Mutating a nanobody against a Herbaspirillum DUF2442 protein

One aspartate stood out on the target, a DUF2442 domain-containing protein from Herbaspirillum. It lay in a short strand near a pair of phenylalanines, and the starting nanobody engaged it through both backbone and side chain. Every structure and outcome here was computed, with predicted interfaces standing in for binding measurements.

Target sequence: MRWEVVELKQCGKYALQVRFRDGMEGSVRFLPSFFRGVFAELQDPAQFSRVRLVDGVVTWPGELDLAPDAMHDEIKRNGQWLLA

Starting nanobody: DVQLVESGGGLVQAGGSLRLSCAASGFTLSTSTVYWGRQAPGKGREWVSGIDGPAYARAYASSVKGRFTISRDNAKNTLYLQMNNLKPEDTALYYCVKSPNDYLDYSVLDNPYNYWGQGTQVTVSS

This is the structural model for those sequences.
């Protein structure tokens, strides 16, 4: 997996800092509009804070994750990824 | 017009792997919410996995998490389902779904305005 996340920290109520295996770093921030449908329960801070890495993928309980290649592309382009 | 064409199904032994493809036309996958569903013989439709186009956020049914991976190739406008460690209970007609909604929804298979592919058969022998 070329775009493996190797380090993950929560750096705000709805913000993450990540590092990839290739050394690239960046932040992922979540706007309120992101928390719809299957992601709605992650707006609860207790649920959001359960984020962890599973095989290099940013993952929450409930079988939810973020595609690491999209994350890498957005961070490379803009230094961060803003999710809505 | 919106079209979804699945391929990659077949007969495989338990423990095996398959990669399904869904070639999309008439819309752009990278800005759409799309899903894989399945239907086993004599059963209702089952939600399998979905991907939110803009956010690249993914969700899986608990029965397939860790074994199946949804992905897409934006250049080919094609959705994929990589299925590993297949079990006989995974036997089903697999189809892709384009939702008119712009977010992932567990109830998507009940939406009357969905676009549906015809499906590709996966058969897992013991």
């Amino acid at each position: 997996m070329r775009w493996e996340v190797v380090e993950l920290k929560q750096c705000g109520k709805y913000a993450l800092q990540v590092r990839f295996r290739d050394g690239m770093e960046g932040s992922v921030r979540f706007l309120p509009s992101f928390f719809r449908g299957v992601f709605a329960e992650l707006q609860d801070p207790a649920q959001f804070s359960r984020v962890r890495l599973v095989d290099g993928v940013v993952t929450w309980p409930g079988e939810l994750d973020l595609a690491p290649d999209a994350m890498h592309d957005e961070i490379k382009r803009n230094g961060q990824w803003l999710l809505a | 017009d919106v079209q979804l064409v699945e391929s990659g199904g077949g007969l495989v032994q338990a423990g095996g792997s398959l990669r399904l493809s869904c070639a999309a036309s008439g819309f752009t996958l990278s800005t759409s919410t799309v899903y894989w569903g399945r239907q086993a013989p004599g059963k209702g439709r089952e939600w399998v996995s979905g991907i939110d186009g803009p956010a690249y956020a993914r969700a899986y049914a608990s029965s397939v998490k860790g074994r199946f991976t949804i992905s897409r190739d934006n250049a080919k406008n094609t959705l994929y389902l990589q299925m590993n460690n297949l079990k006989p209970e995974d036997t089903a007609l697999y189809y892709c779904v384009k939702s008119p909604n712009d977010y992932l929804d567990y109830s998507v298979l009940d939406n009357p305005y969905n676009y549906w592919g015809q499906g590709t058969q996966v058969t897992v022998s013991s």

Residues were numbered sequentially along each chain, without an antibody numbering scheme. The aspartate was target D65. It shared a backbone hydrogen bond with binder R58 in CDR2 and formed salt bridges with both R58 and framework K65. On either side, binder Y56 and Y60 made backbone hydrogen bonds with target A67 and E63, so the chains ran together like neighbouring strands of a sheet. CDR3 lay against the target loop from R36 to V38, where binder D102 formed a salt bridge with R36. Each mutant was made from, and compared with, the baseline, meaning the best design up to that point.

Within the binder, the L104S change sharply decreased predicted affinity for the target. L104, in CDR3, had rested against target V38 and F39 and made a backbone hydrogen bond with V38. With serine there, the complex could not be modelled reliably. Serine could offer the same backbone, so the likely problem was that its small polar side chain could not cover the hydrophobic pair. Leucine stayed.

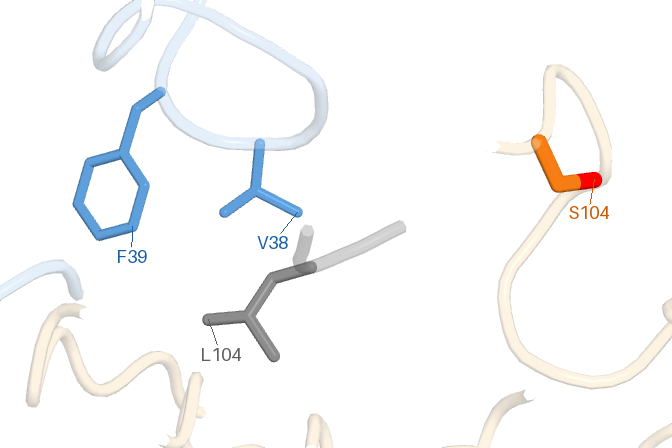
L104S laid onto the baseline pose beside target V38 and F39, with the old side chain in gray, the new one in orange and target residues in blue. The close-ups each come from a single predicted structure, whose polar contacts are dashed; the discussion ignores those that don't recur across predictions.

The P54Y+Y56M+A57F variant showed far poorer predicted binding and was dropped. In CDR2, P54 had only grazed target W81, Y56 had lain across A67, A70 and W81, and A57 had sat against F34 and F39. The mutant had no dependable placement on the target. Phenylalanine might suit aromatic neighbours chemically yet be too large for the space an alanine had filled, but the effects of the three mutations could not be separated.

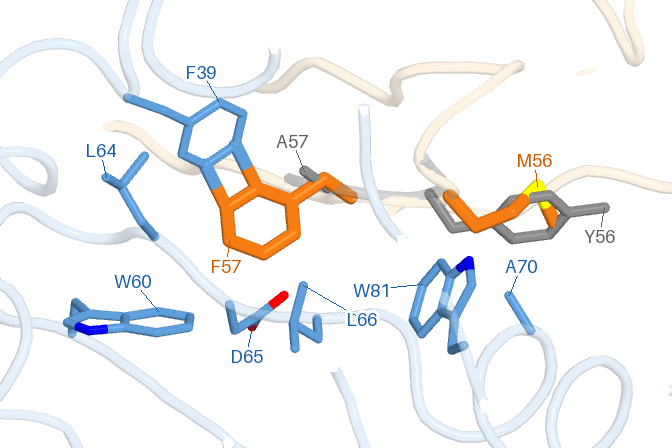
Y56M and A57F with target F39, W60, L64, D65, L66, A70 and W81.

Carrying A57N, the binder was predicted to be much weaker than the baseline. The alanine methyl had touched target F34 and F39, whereas the asparagine mutant settled into no clear binding mode. An amide is both larger and more polar than a methyl, and probably could not be buried against these rings at a tolerable cost. A57 was retained.

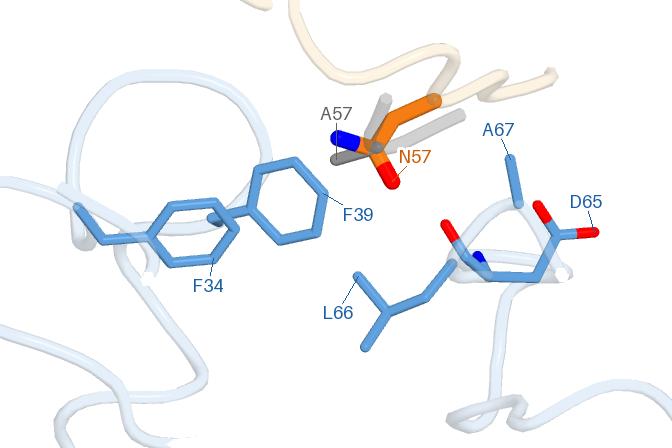
A57N with target F34, F39, D65, L66 and A67.

Taken together, A55V+A57W+R58E appeared to strongly disfavor binding in the prediction. Binder A55 and A57 had both contacted target F34, and R58 had paired with D65. The new geometry was too uncertain to read. Tryptophan brought the largest side chain to a seemingly tight spot, and glutamate put a negative charge opposite an aspartate. Either could have explained the loss, and valine's part was unknown. None was kept.

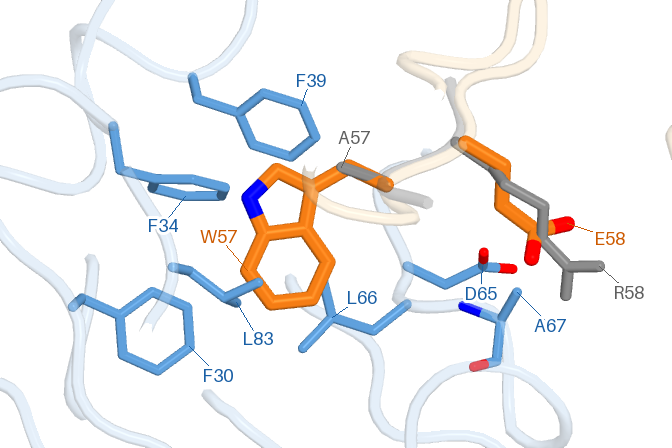
A57W and R58E laid onto the baseline pose, with target F30, F34, F39, D65, L66, A67 and L83.

The Y56A change increased the binder's predicted affinity and became the baseline. Alanine kept the backbone hydrogen bond with target A67 and still touched W81, while the tyrosine's packing against A67 and A70 disappeared. The lost contacts did not explain a gain. One possibility was that the ring had been crowding the interface, and that this position served mainly through its backbone.

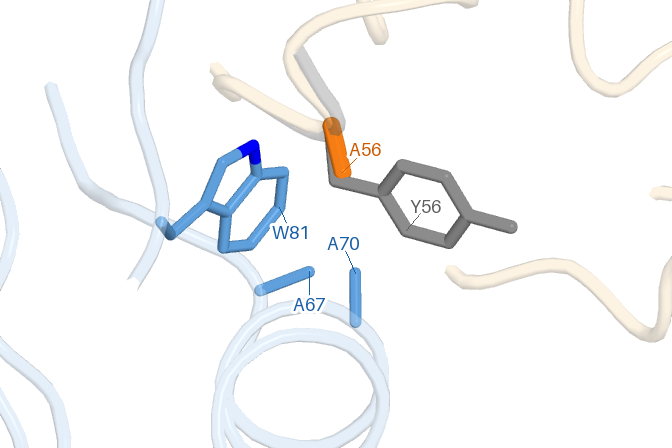
Y56A with target A67, A70 and W81.

The A55Q variant showed essentially unchanged predicted binding. Alanine had touched target F34. Glutamine instead reached L83 and made a hydrogen bond to the backbone of A84, at the target's C-terminus. The F34 contact went, as did the contact between binder A56 and target W81, so gains and losses may have cancelled. The baseline kept A55.

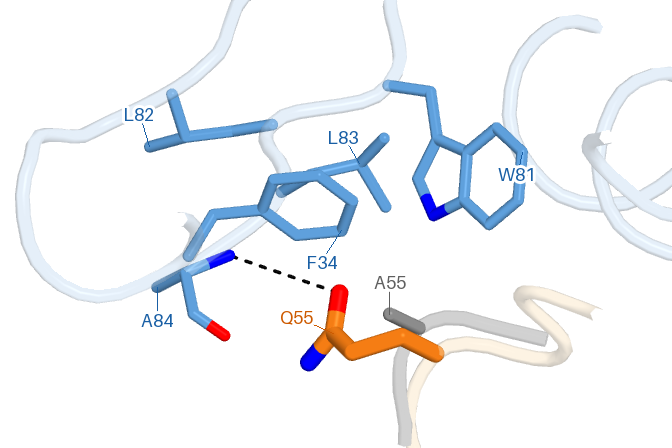
A55Q with target F34, W81, L82, L83 and A84.

Carrying D52E+Y106R, the binder was predicted to be stronger than the baseline, and both mutations were carried forward. In CDR3, R106 preserved the contact that tyrosine had made with target V38 and added a hydrogen bond to the backbone of G62. Arginine suits such a spot because its hydrocarbon stem can lie on a nonpolar residue while its tip donates to a carbonyl. In CDR2, D52 had made no consistent contact, and E52 only brushed target R36 and F39. The arginine offered the more visible explanation, but neither mutation was tested alone.

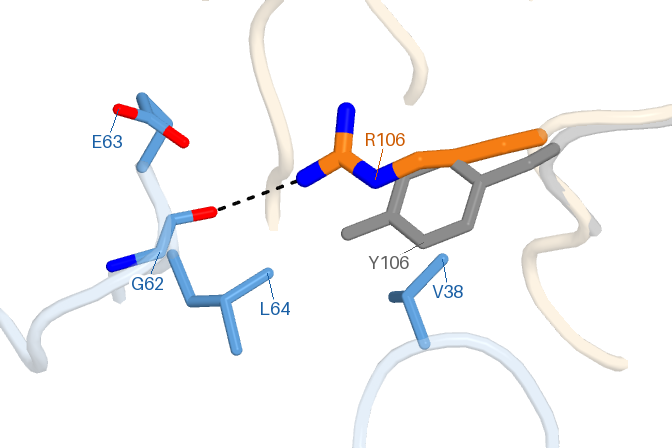
Y106R with target V38, G62, E63 and L64.

As a set, A55N+Y103Q+N111S appeared to favor binding in the model, and this mutant became the baseline. N55 reached target L83 and the A84 backbone, as glutamine had, but also held on to F34. The shorter amide may therefore have fitted better. In CDR3, Q103 lay against target R36 and G37 just as tyrosine had, and position 111 stayed out of regular contact before and after. The new contacts pointed to N55, although the gain could only be credited to the three together.

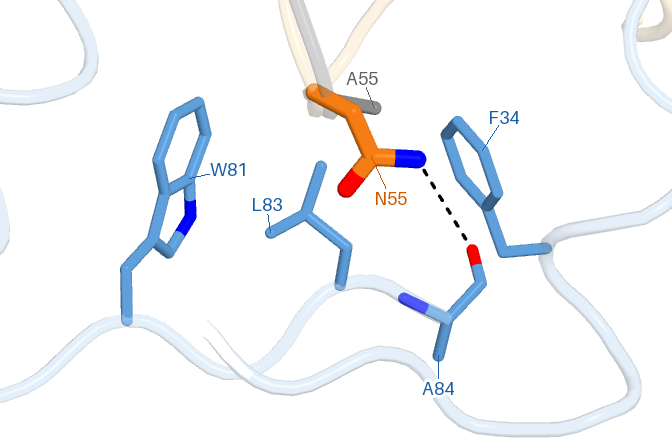
A55N with target F34, W81, L83 and A84.

The N55F+R58N+D102S change greatly decreased predicted affinity, leaving no trustworthy model of the complex. Phenylalanine lacked the amide with which N55 had bonded to target A84, and asparagine at 58 lacked the charge for a salt bridge with D65. Binder D102 had by then only a marginal contact with target R36, so it seemed to have the least to lose. The individual costs remained unresolved, and the baseline stood.

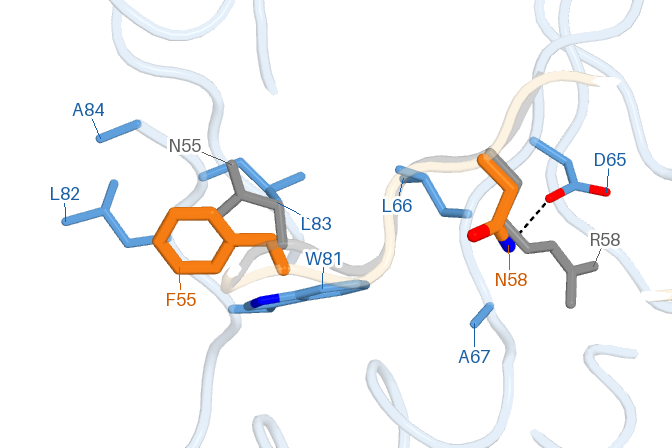
R58N and N55F with target D65, L66, A67, W81, L82, L83 and A84.

The A57H variant showed much poorer predicted binding and was discarded. Alanine's fit against target F34 and F39 gave way to a complex with no well-defined arrangement. Histidine can stack with aromatic rings, but only if there is room. Along with A57N and the combinations containing phenylalanine or tryptophan, this suggested a space that accepted little more than a methyl group.

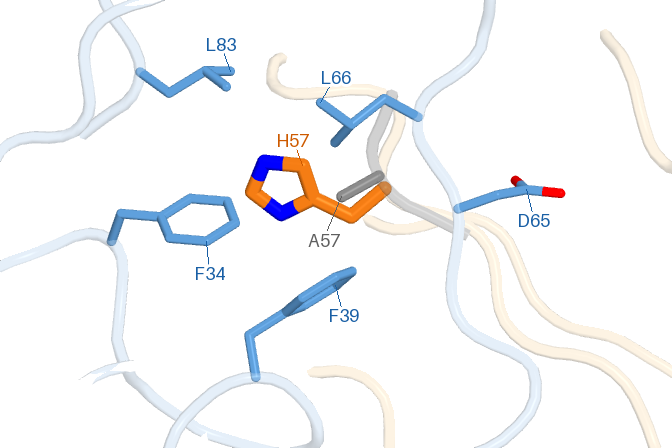
A57H with target F34, F39, D65, L66 and L83.

Carrying A56K, the binder was predicted to be weaker than the baseline. A56 now contributed only its backbone hydrogen bond with target A67. Lysine kept that bond and added contact with A70, but formed no salt bridge with the nearby D69. A long charged side chain may have cost more to accommodate than the extra contact returned. Alanine stayed.

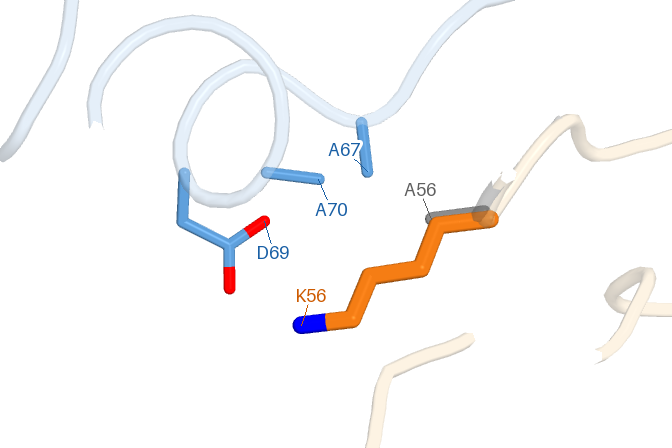
A56K with target A67, D69 and A70.

In combination, A59V+L104I appeared to strongly disfavor modelled binding and was set aside. A59, in CDR2, had lightly touched target V38, E63 and L64, and valine pressed more fully on V38 and L64. I104 retained leucine's backbone hydrogen bond with V38 and its contacts with V38 and F39. Nothing in these contacts accounted for so large a drop. Both new side chains branch close to the backbone and might have strained the fit around V38, but neither was isolated.

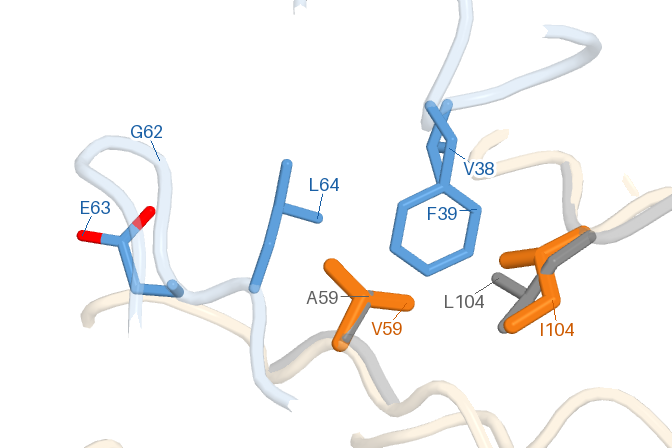
L104I and A59V with target V38, F39, G62, E63 and L64.

Within the binder, the A56Y change markedly decreased predicted affinity and was not kept. The restored tyrosine maintained the backbone hydrogen bond with target A67 and again covered A67, A70 and W81, while binder N55 lost its contact with target L83. The ring may have displaced its neighbour. Alanine had now outperformed tyrosine in two backgrounds, and lysine as well, which fitted a preference for a small residue here.

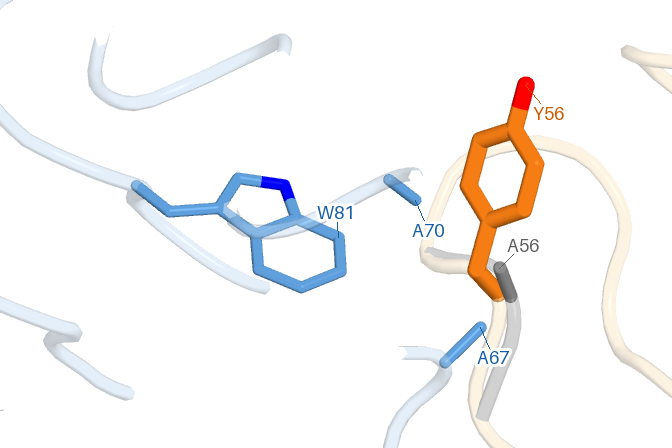
A56Y with target A67, A70 and W81.

The N55Y+R58E+A59L variant showed far poorer predicted binding, with no credible docked arrangement. Tyrosine replaced the amide that had reached target A84, glutamate reversed the charge facing D65, and leucine added bulk where alanine had just skimmed V38, E63 and L64. Charge repulsion and crowding were both plausible, and could not be told apart. The baseline was unchanged.

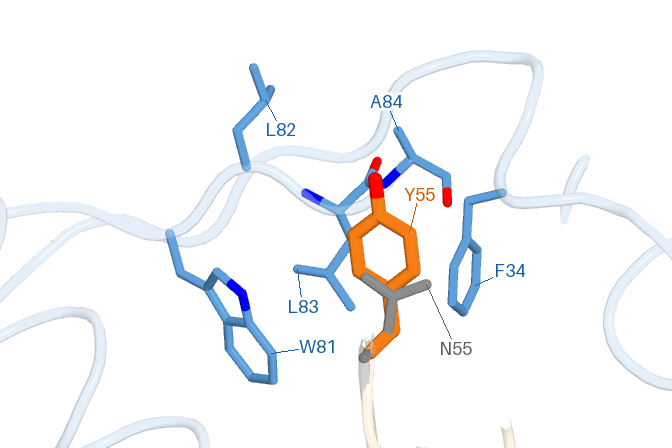
N55Y laid onto the baseline pose, with target F34, W81, L82, L83 and A84.

Carrying E52Q+A59P, the binder was expected to be much weaker than the baseline, and its position on the target became uncertain. E52 had been only in glancing contact with target F39, and A59 with V38, E63 and L64. However, position 59 lay between binder R58 and Y60, whose backbones paired with target D65 and E63. Proline restricts the backbone and lacks an amide hydrogen, so it could have distorted that stretch. A cost from losing the E52 charge could not be excluded. Both mutations were dropped.

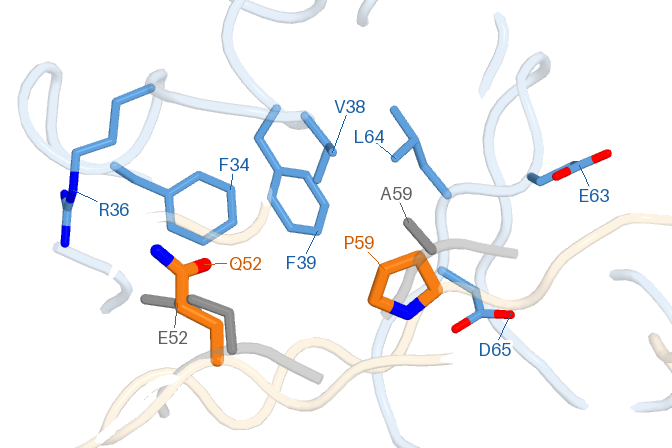
A59P and E52Q with target F34, R36, V38, F39, E63, L64 and D65.

Taken on its own, R58K appeared to heavily disfavor predicted binding. Arginine had lain along target D65 and A67, joined to D65 by a backbone hydrogen bond and a salt bridge. With lysine, no convincing complex emerged. Positive charge alone was apparently insufficient, and arginine's reach and flat guanidinium group, which can engage both oxygens of a carboxylate, probably mattered. R58 stayed.

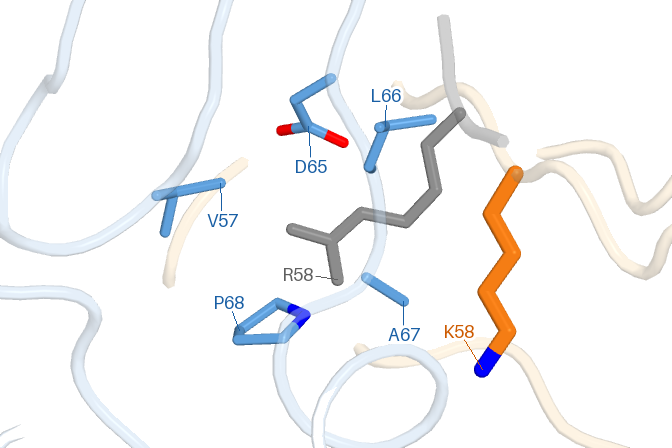
R58K with target V57, D65, L66, A67 and P68.

The best design overall was D52E+A55N+Y56A+Y103Q+Y106R+N111S. It was predicted to bind far better than the starting nanobody, and its interface was modelled with confidence.

Final nanobody: DVQLVESGGGLVQAGGSLRLSCAASGFTLSTSTVYWGRQAPGKGREWVSGIEGPNAARAYASSVKGRFTISRDNAKNTLYLQMNNLKPEDTALYYCVKSPNDQLDRSVLDSPYNYWGQGTQVTVSS

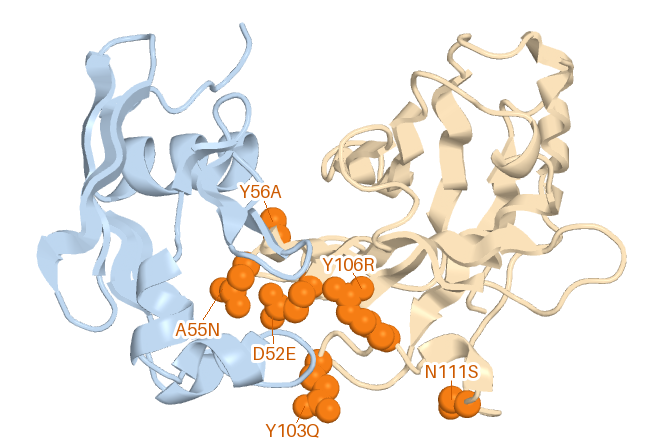
The final complex, with the target in pale blue, the binder in pale orange and the side chains that differ from the start as orange spheres.

For this target, the predictions favored a binder whose backbone at 56, 58 and 60 paired with target A67, D65 and E63. They favored arginine at 58 opposite D65, with binder K65 and S62 in supporting contact, though those two were never varied. Alanine was preferred at 56 and at 57, the latter against target F34 and F39, and leucine at 104 covered target V38 and F39. At the edges, the improved combinations included asparagine at 55, reaching target F34, L83 and A84, and arginine at 106, reaching V38 and G62. Glutamine at 103 maintained contact with the R36 loop.

The predictions argued against larger side chains at 56 or 57, serine at 104, and replacing R58, even with lysine. Aromatics at 55 and valine, leucine or proline at 59 also accompanied large losses, though always alongside other mutations. Overall, the models favored small side chains where the backbones met, with polar groups reaching for the target's backbone at the rim.